The target is a MoaD/ThiS family protein from bacteria.

Target sequence: MQIVLRSNFDIAGMQGGDTVELREGASVRSLLDLVAQRCQLTLIDSKSGQIKGSDFTIILNGKEYPFWPQGLATPLQDADVVQILVMPLAGG

Starting nanobody, numbered sequentially along the chain like the target: EVQLLESGGGLVQAGDSLRLSCAASGRTSDIVLVGWFRQAPGKEREFVAAITSSGGSTYYADSVKGRFTISRDNAKNTVYLQMNSLKPEDTAIYYCAAALIAIIKGADSPGEYNYWGQGTQVTVSS

The predicted pose of the binder on its target:
């Protein structure tokens, strides 16, 4: 399946947006693990299992984490849009 | 895990055709992108072509577009590279690579791929 990934930072030569190919049934966590590895970032707090919300905003089809009922285990669907935004110093 | 084995390389003359095969084994149902790369002596590995598992979308380097065709046979877990109108500059070791999750815009980058074959030599004489 294909999803649209958008960001305000560079991901492996992607400058603000690209299509990601995923296996059927892949979760938001699977996508975030890819991004974390490629950018050498820590998106998920290892102790809480939650997004580091002071540093990042993650939006699935216009809905912000943590307001997803299934959290990071939320299954992605074809043509889903995921936005990953690094929080700016000011105005967040 | 995924293992990839390339075959079909050899010595041919300019203008000839050759078909490379990439046979996948292991967790093959999880593969989402397969790419071909090539490396000539003294040069960096360069992208040749890629194909997705969903929809069968294909991508080509400008240097091979119109001459090379990437395709797949899902029943055999095999990806093919049909190389037509071969030129001496196509001489290289050809590598097959696979990814289990991929940013499509990065399909031309070796870093997008998790698994690599051993390579098969293609030599095109003038």
């Amino acid at each position: 399946m294909q999803i649209v990934l958008r960001s305000n930072f560079d991901i492996a030569g992607m400058q603000g947006g690209d299509t990601v190919e995923l296996r059927e049934g892949a979760s938001v966590r699977s996508l975030l693990d890819l991004v974390a590895q490629r950018c050498q970032l820590t998106l998920i707090d290892s102790k809480s299992g939650q997004i580091k919300g002071s540093d990042f905003t993650i939006i699935l089809n216009g809905k912000e984490y943590p307001f997803w009922p299934q959290g990071l285990a939320t299954p992605l669907q074809d043509a889903d849009v995921v936005q990953i935004l690094v929080m700016p110093l000011a105005g967040g | 895990e995924v293992q990839l084995l390339e075959s079909g390389g050899g010595l041919v003359q300019a203008g000839d055709s050759l078909r490379l095969s990439c046979a996948a084994s292991g967790r093959t149902s999880d593969i989402v992108l397969v790419g071909w790369f090539r490396q000539a002596p003294g040069k960096e590995r360069e992208f040749v072509a890629a194909i997705t598992s969903s929809g069968g979308s294909t991508y080509y380097a400008d240097s091979v577009k119109g001459r090379f065709t990437i395709s797949r046979d899902n029943a055999k877990n095999t990806v093919y590279l049909q190389m037509n109108s071969l030129k001496p500059e196509d001489t290289a070791i050809y590598y097959c690579a696979a990814a289990l999750i991929a940013i499509i815009k990065g399909a031309d980058s070796p870093g997008e791929y998790n698994y690599w074959g051993q390579g098969t030599q293609v030599t095109v004489s003038s």

All structures and binding changes described here were computed, and none was measured in the lab.

## Mutant 1

With G106→L in CDR3, the nanobody was predicted to outperform the starting design as a binder. The start had no reliable binding pose, whereas the mutant settled with L106 against A12 in a target loop. Glycine has no side chain to bury, so leucine probably supplied a hydrophobic foothold. This mutant became the template, the design on which further edits were made.

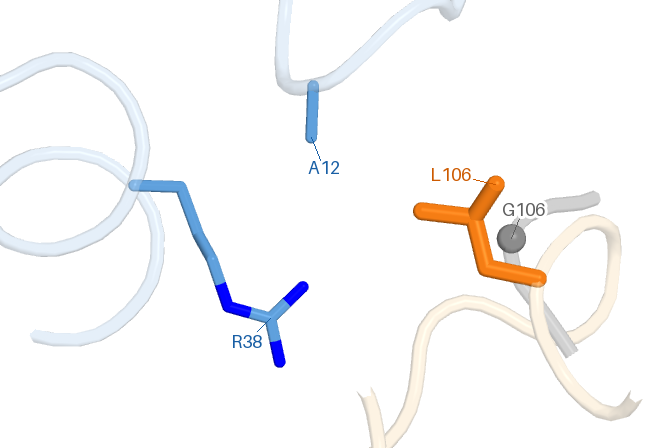
G106→L near target A12 and R38, with the old side chain gray, the new one orange and target residues blue. Only one of the repeated predictions is pictured each time, with dashes for its possible hydrogen bonds; the text goes by what most predictions agree on, which may be fewer bonds.

## Mutant 2

The edit modeled here was A102→L in CDR3, and it appeared to impair binding severely. A102 had formed a backbone-to-backbone hydrogen bond with E21 on a target strand, but the mutant had no dependable pose. Such pairing holds two chains close together, and the larger leucine may not have fitted. The template was kept.

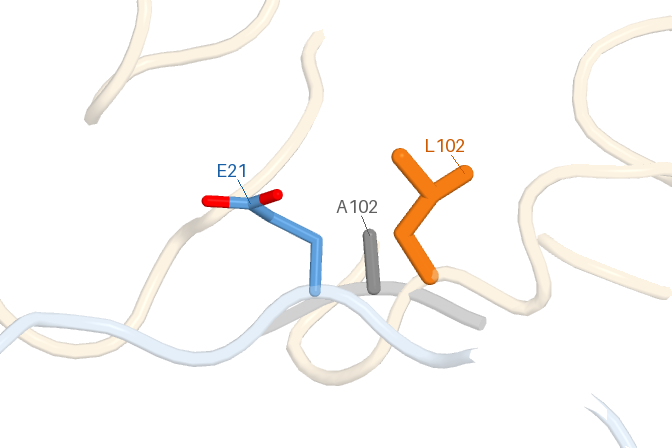
A102→L beside target E21.

## Mutant 3

Per the model, N114→D in CDR3 probably left affinity about the same. Neither asparagine nor aspartate made a lasting contact with the target, so the added charge apparently had no partner in this pose. The edit was not retained.

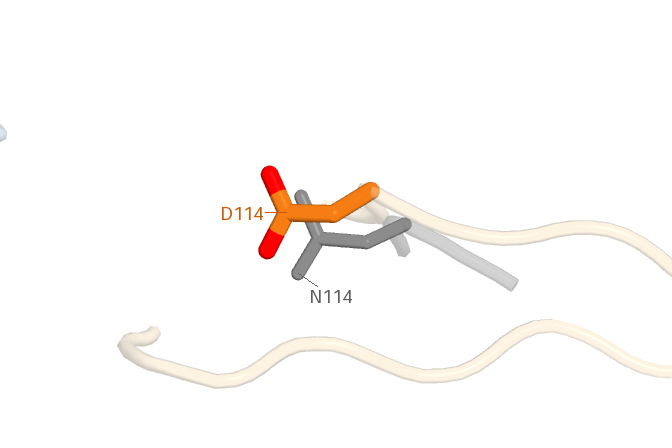
N114→D, with no target residue close enough to be drawn.

## Mutant 4

The pair S29→F/A102→L weakened the predicted interaction. S29, in CDR1, had made no consistent target contact, while A102 had paired with the backbone of target E21. The mutant could not be placed reliably. Leucine at 102 had already been harmful alone, and the contacts did not explain why the drop was smaller this time. Both edits were discarded.

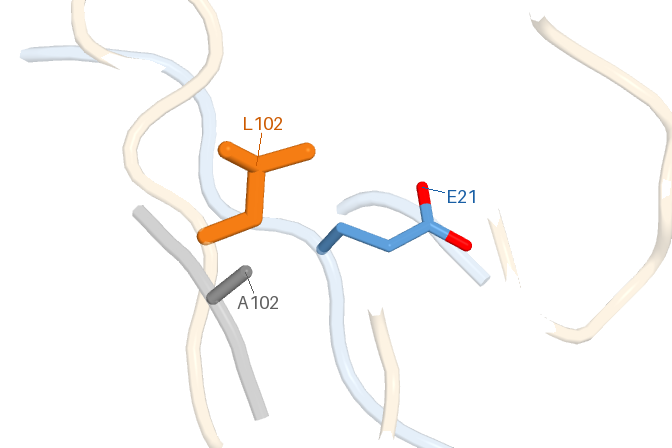
The A102→L edit with target E21.

## Mutant 5

Against A102→L/I104→P, the template was predicted to remain by far the better binder. In CDR3, A102 and I104 had made backbone hydrogen bonds to target E21 and T19 respectively, and I104 had also rested against both. No convincing pose remained. Proline lacks the backbone NH often used in strand pairing, but A102→L could account for the loss alone, so the proline could not be judged. Neither edit was kept.

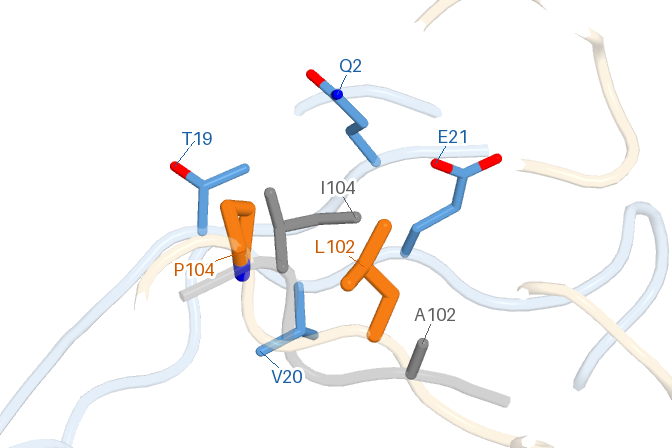
A102→L/I104→P with target Q2, T19, V20 and E21.

## Mutant 6

Modeled together, T52→Q/I103→L appeared to impair binding greatly. T52 in CDR2 had leaned on target E21, and I103 in CDR3 had nestled among target M14, D18 and L34. The mutant lost its defined pose. The longer glutamine or the differently branched leucine might have spoiled the fit, but their effects were not separated. The template stayed.

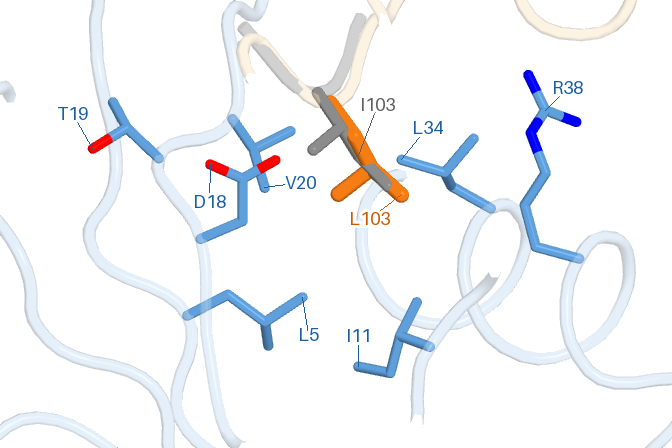
I103→L among target residues including I11, D18, V20 and L34.

## Mutant 7

According to the model, I104→P/E112→L in CDR3 probably boosted affinity. P104 lay against target D18, giving up the isoleucine's backbone bond to T19 and its packing with T19 and E21. L112 packed against target R38, where glutamate had formed a salt bridge.

The pose also shifted. Binder D30 gained a salt bridge with target R23, binder L100 and I103 reached target L34 and V20 respectively, and binder T52 lost its packing on E21. The new seating probably outweighed the lost bonds, though neither edit could be credited alone. This mutant became the template.

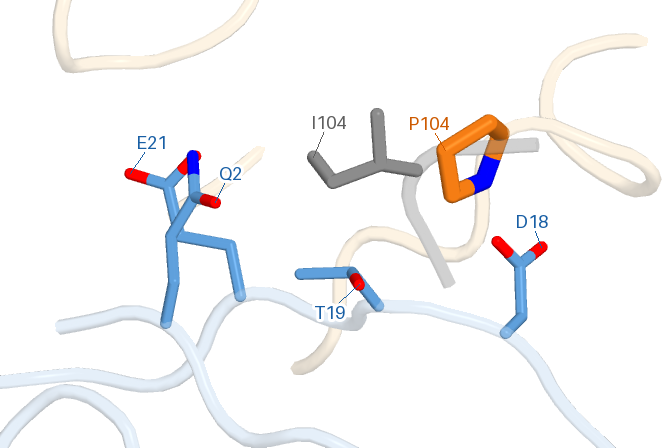
I104→P near target Q2, D18, T19 and E21.

## Mutant 8

The computed effect of L100→R in CDR3 was a weaker interaction. Arginine still lay against L34 on the target helix, as leucine had, but gained no polar partner. Further along the binder loop, P104 left target D18, and K105 lost a hydrogen bond to the backbone of target M14. An unpaired charge may have unsettled the loop in this setting. The template was unchanged.

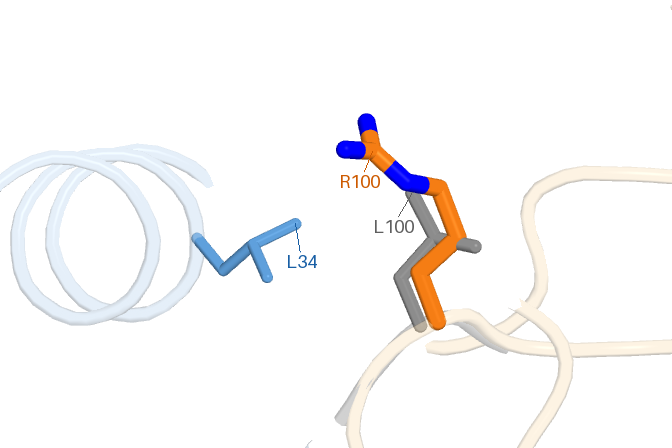
L100→R against target L34.

## Mutant 9

When N114→D was made on the current template, the mutant was predicted to be the better binder. N114 had by now come to hydrogen-bond with target Q37, and D114 exchanged that bond for a salt bridge with target R38. Binder I101 also gained packing on R38, and L112 a backbone hydrogen bond to it. Unlike in mutant 3, the acid had a positive partner within reach, which likely explained the different result. The edit was carried forward.

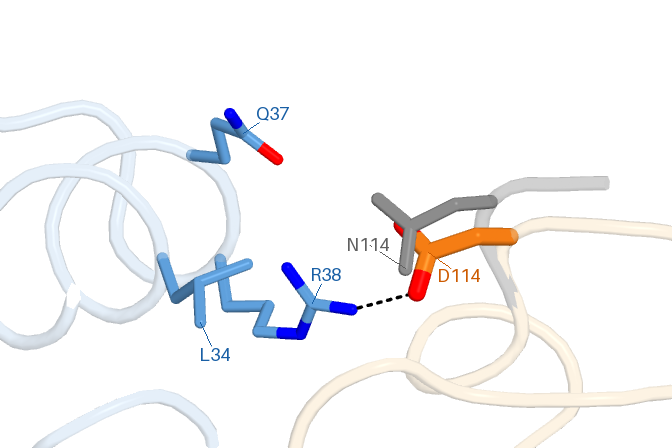
N114→D beside target L34, Q37 and R38.

## Mutant 10

This case modeled S54→N/D114→I, which appeared to damage binding badly. S54 in CDR2 had hydrogen-bonded to target E21, and D114 had paired with target R38. The mutant had no trustworthy pose. Isoleucine cannot form a salt bridge, and asparagine may have been too long to replace serine, so either edit could have been responsible. Both were dropped.

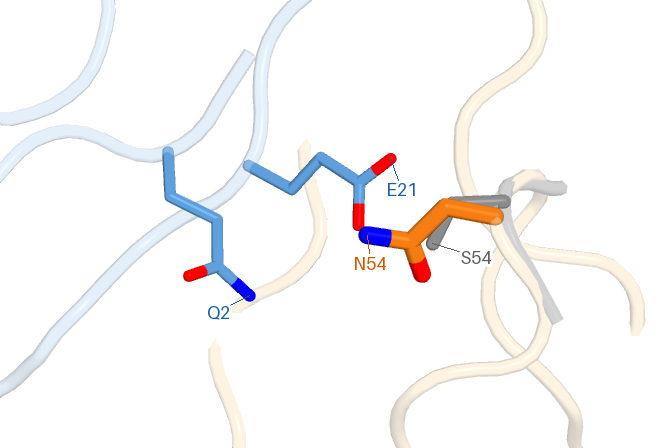
S54→N near target Q2 and E21.

## Mutant 11

Per the model, V32→L/L100→Y probably lowered affinity sharply. V32 in CDR1 had sat against target E21 and L22, and L100 against target L34. With both side chains enlarged, no clear binding arrangement emerged. Crowding was a plausible cause, although it could not be pinned on either site. The template was retained.

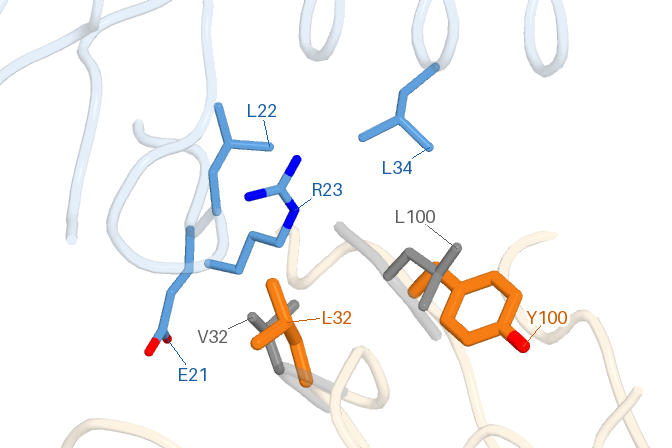
V32→L/L100→Y with target E21, L22, R23 and L34.

## Mutant 12

The CDR3 pair L100→R/L106→V strengthened the predicted interaction. R100 kept the packing on target L34 and added a hydrogen bond to Q37, despite lying near the like charge of R38. V106 touched target A12 and G13 just as leucine had, while binder K105 lost its bond to the backbone of target M14.

Arginine at 100 had been unfavorable in mutant 8, but here it had a polar partner, and binder D114 may have offset the nearby positive charge. The smaller valine could also have contributed. Both edits entered the template.

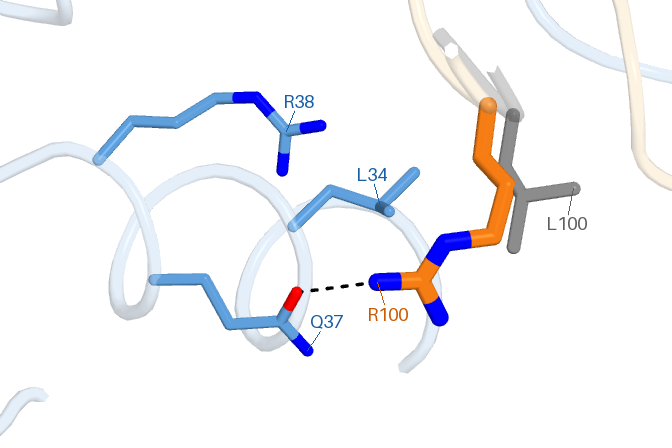
L100→R with target L34, Q37 and R38.

## Mutant 13

Compared with T52→P/I103→S, the template was expected to bind far better. T52 had only grazed target E21, whereas I103 had packed among target M14, D18 and V20. The mutant found no reliable pose. A small, polar serine would leave that largely hydrophobic patch poorly filled, though this pair alone could not separate its effect from the proline's. Neither edit was adopted.

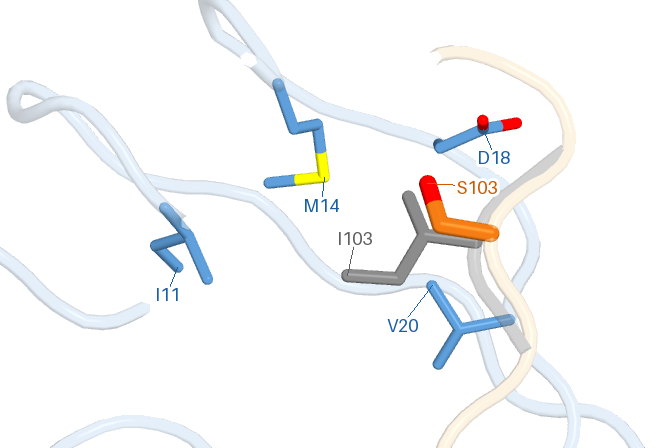
I103→S, with the mutant laid onto the template's pose, among target I11, M14, D18 and V20.

## Mutant 14

Modeled by itself, T52→P appeared to leave binding essentially unaffected. Proline merely brushed target E21, as threonine had. This tolerance pointed to I103→S as the likely cause of the preceding loss. The template kept its threonine.

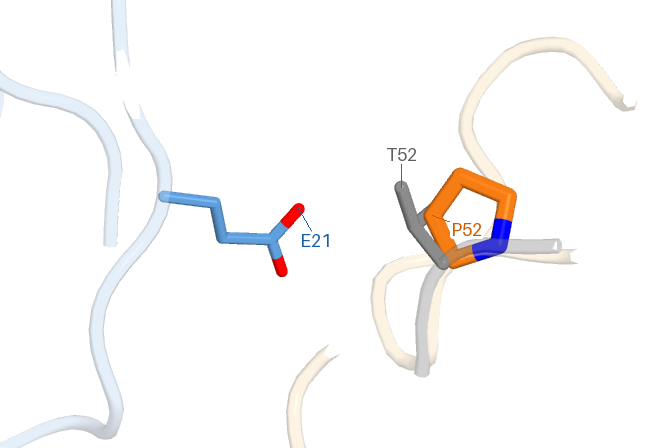
T52→P near target E21.

## Mutant 15

In the model, G111→F/D114→Q in CDR3 probably reduced affinity by a wide margin. G111 had lightly touched target A12 and R38, and D114 had held the salt bridge to R38. The mutant's pose was uncertain. Neutral glutamine removed the charge pairing, and phenylalanine may have crowded the space or restricted a bend that glycine allowed. The two effects were not separated, and both edits were rejected.

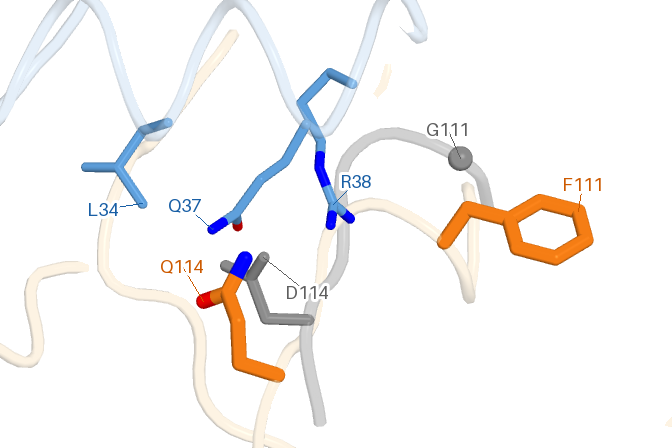
G111→F/D114→Q near target L34, Q37 and R38.

## Mutant 16

The single CDR3 edit I101→Y greatly weakened the predicted interaction. I101 had been wedged between V20 and L22 of the target strand and L34 and R38 of its helix. With tyrosine, no credible pose survived, probably because the large ring and its hydroxyl did not suit this groove. The template stood.

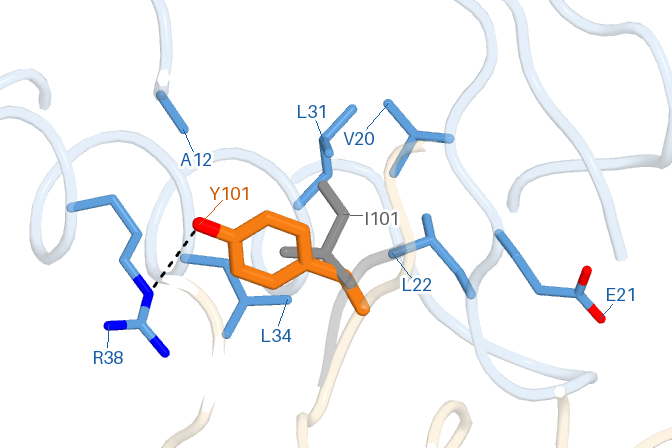
I101→Y among target residues including V20, L22, L31, L34 and R38.

## What the target wants

The best design was mutant 12, which carried L100→R/I104→P/G106→V/E112→L/N114→D. It had a confidently modeled interface and was predicted to bind far better than the start.

Final sequence: EVQLLESGGGLVQAGDSLRLSCAASGRTSDIVLVGWFRQAPGKEREFVAAITSSGGSTYYADSVKGRFTISRDNAKNTVYLQMNSLKPEDTAIYYCAAARIAIPKVADSPGLYDYWGQGTQVTVSS

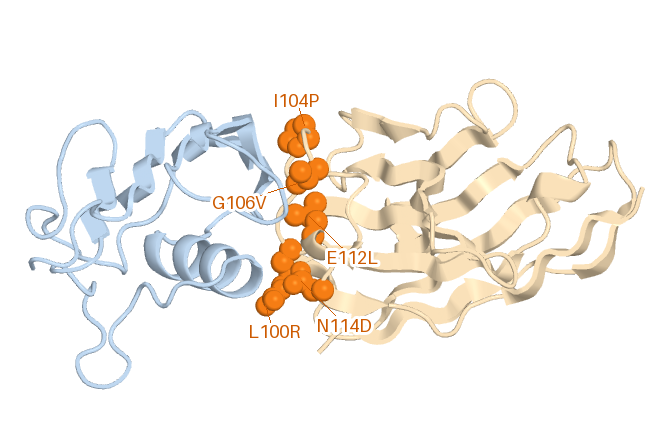
The final complex, with the target pale blue, the binder pale orange and side chains that differ from the start as orange spheres.

The predictions favored a CDR3 running along the target strand, with isoleucines at binder positions 101 and 103 filling the hydrophobic surface around target M14, V20, L22 and L34. Between them, a small A102 paired with the backbone of target E21. Binder P104 and K105 lay against target D18, with K105 also bonding to the G17 backbone, and an aliphatic residue at 106 covered target A12 and G13. From CDR1, V32 packed on target residues E21 to R23.

Around this core, the favored design matched polar partners: binder D30 with target R23, S54 with E21, and D114 with R38, which the L112 backbone also bound. R100 reached target Q37, but was favored only in the company of D114 and V106.

The predictions argued most clearly against bulk at binder positions 101 and 102 and a small polar residue at 103. Less certainly, because these edits came in pairs, they disfavored removing the acid at 114 or enlarging the residues at 32, 54 and 111.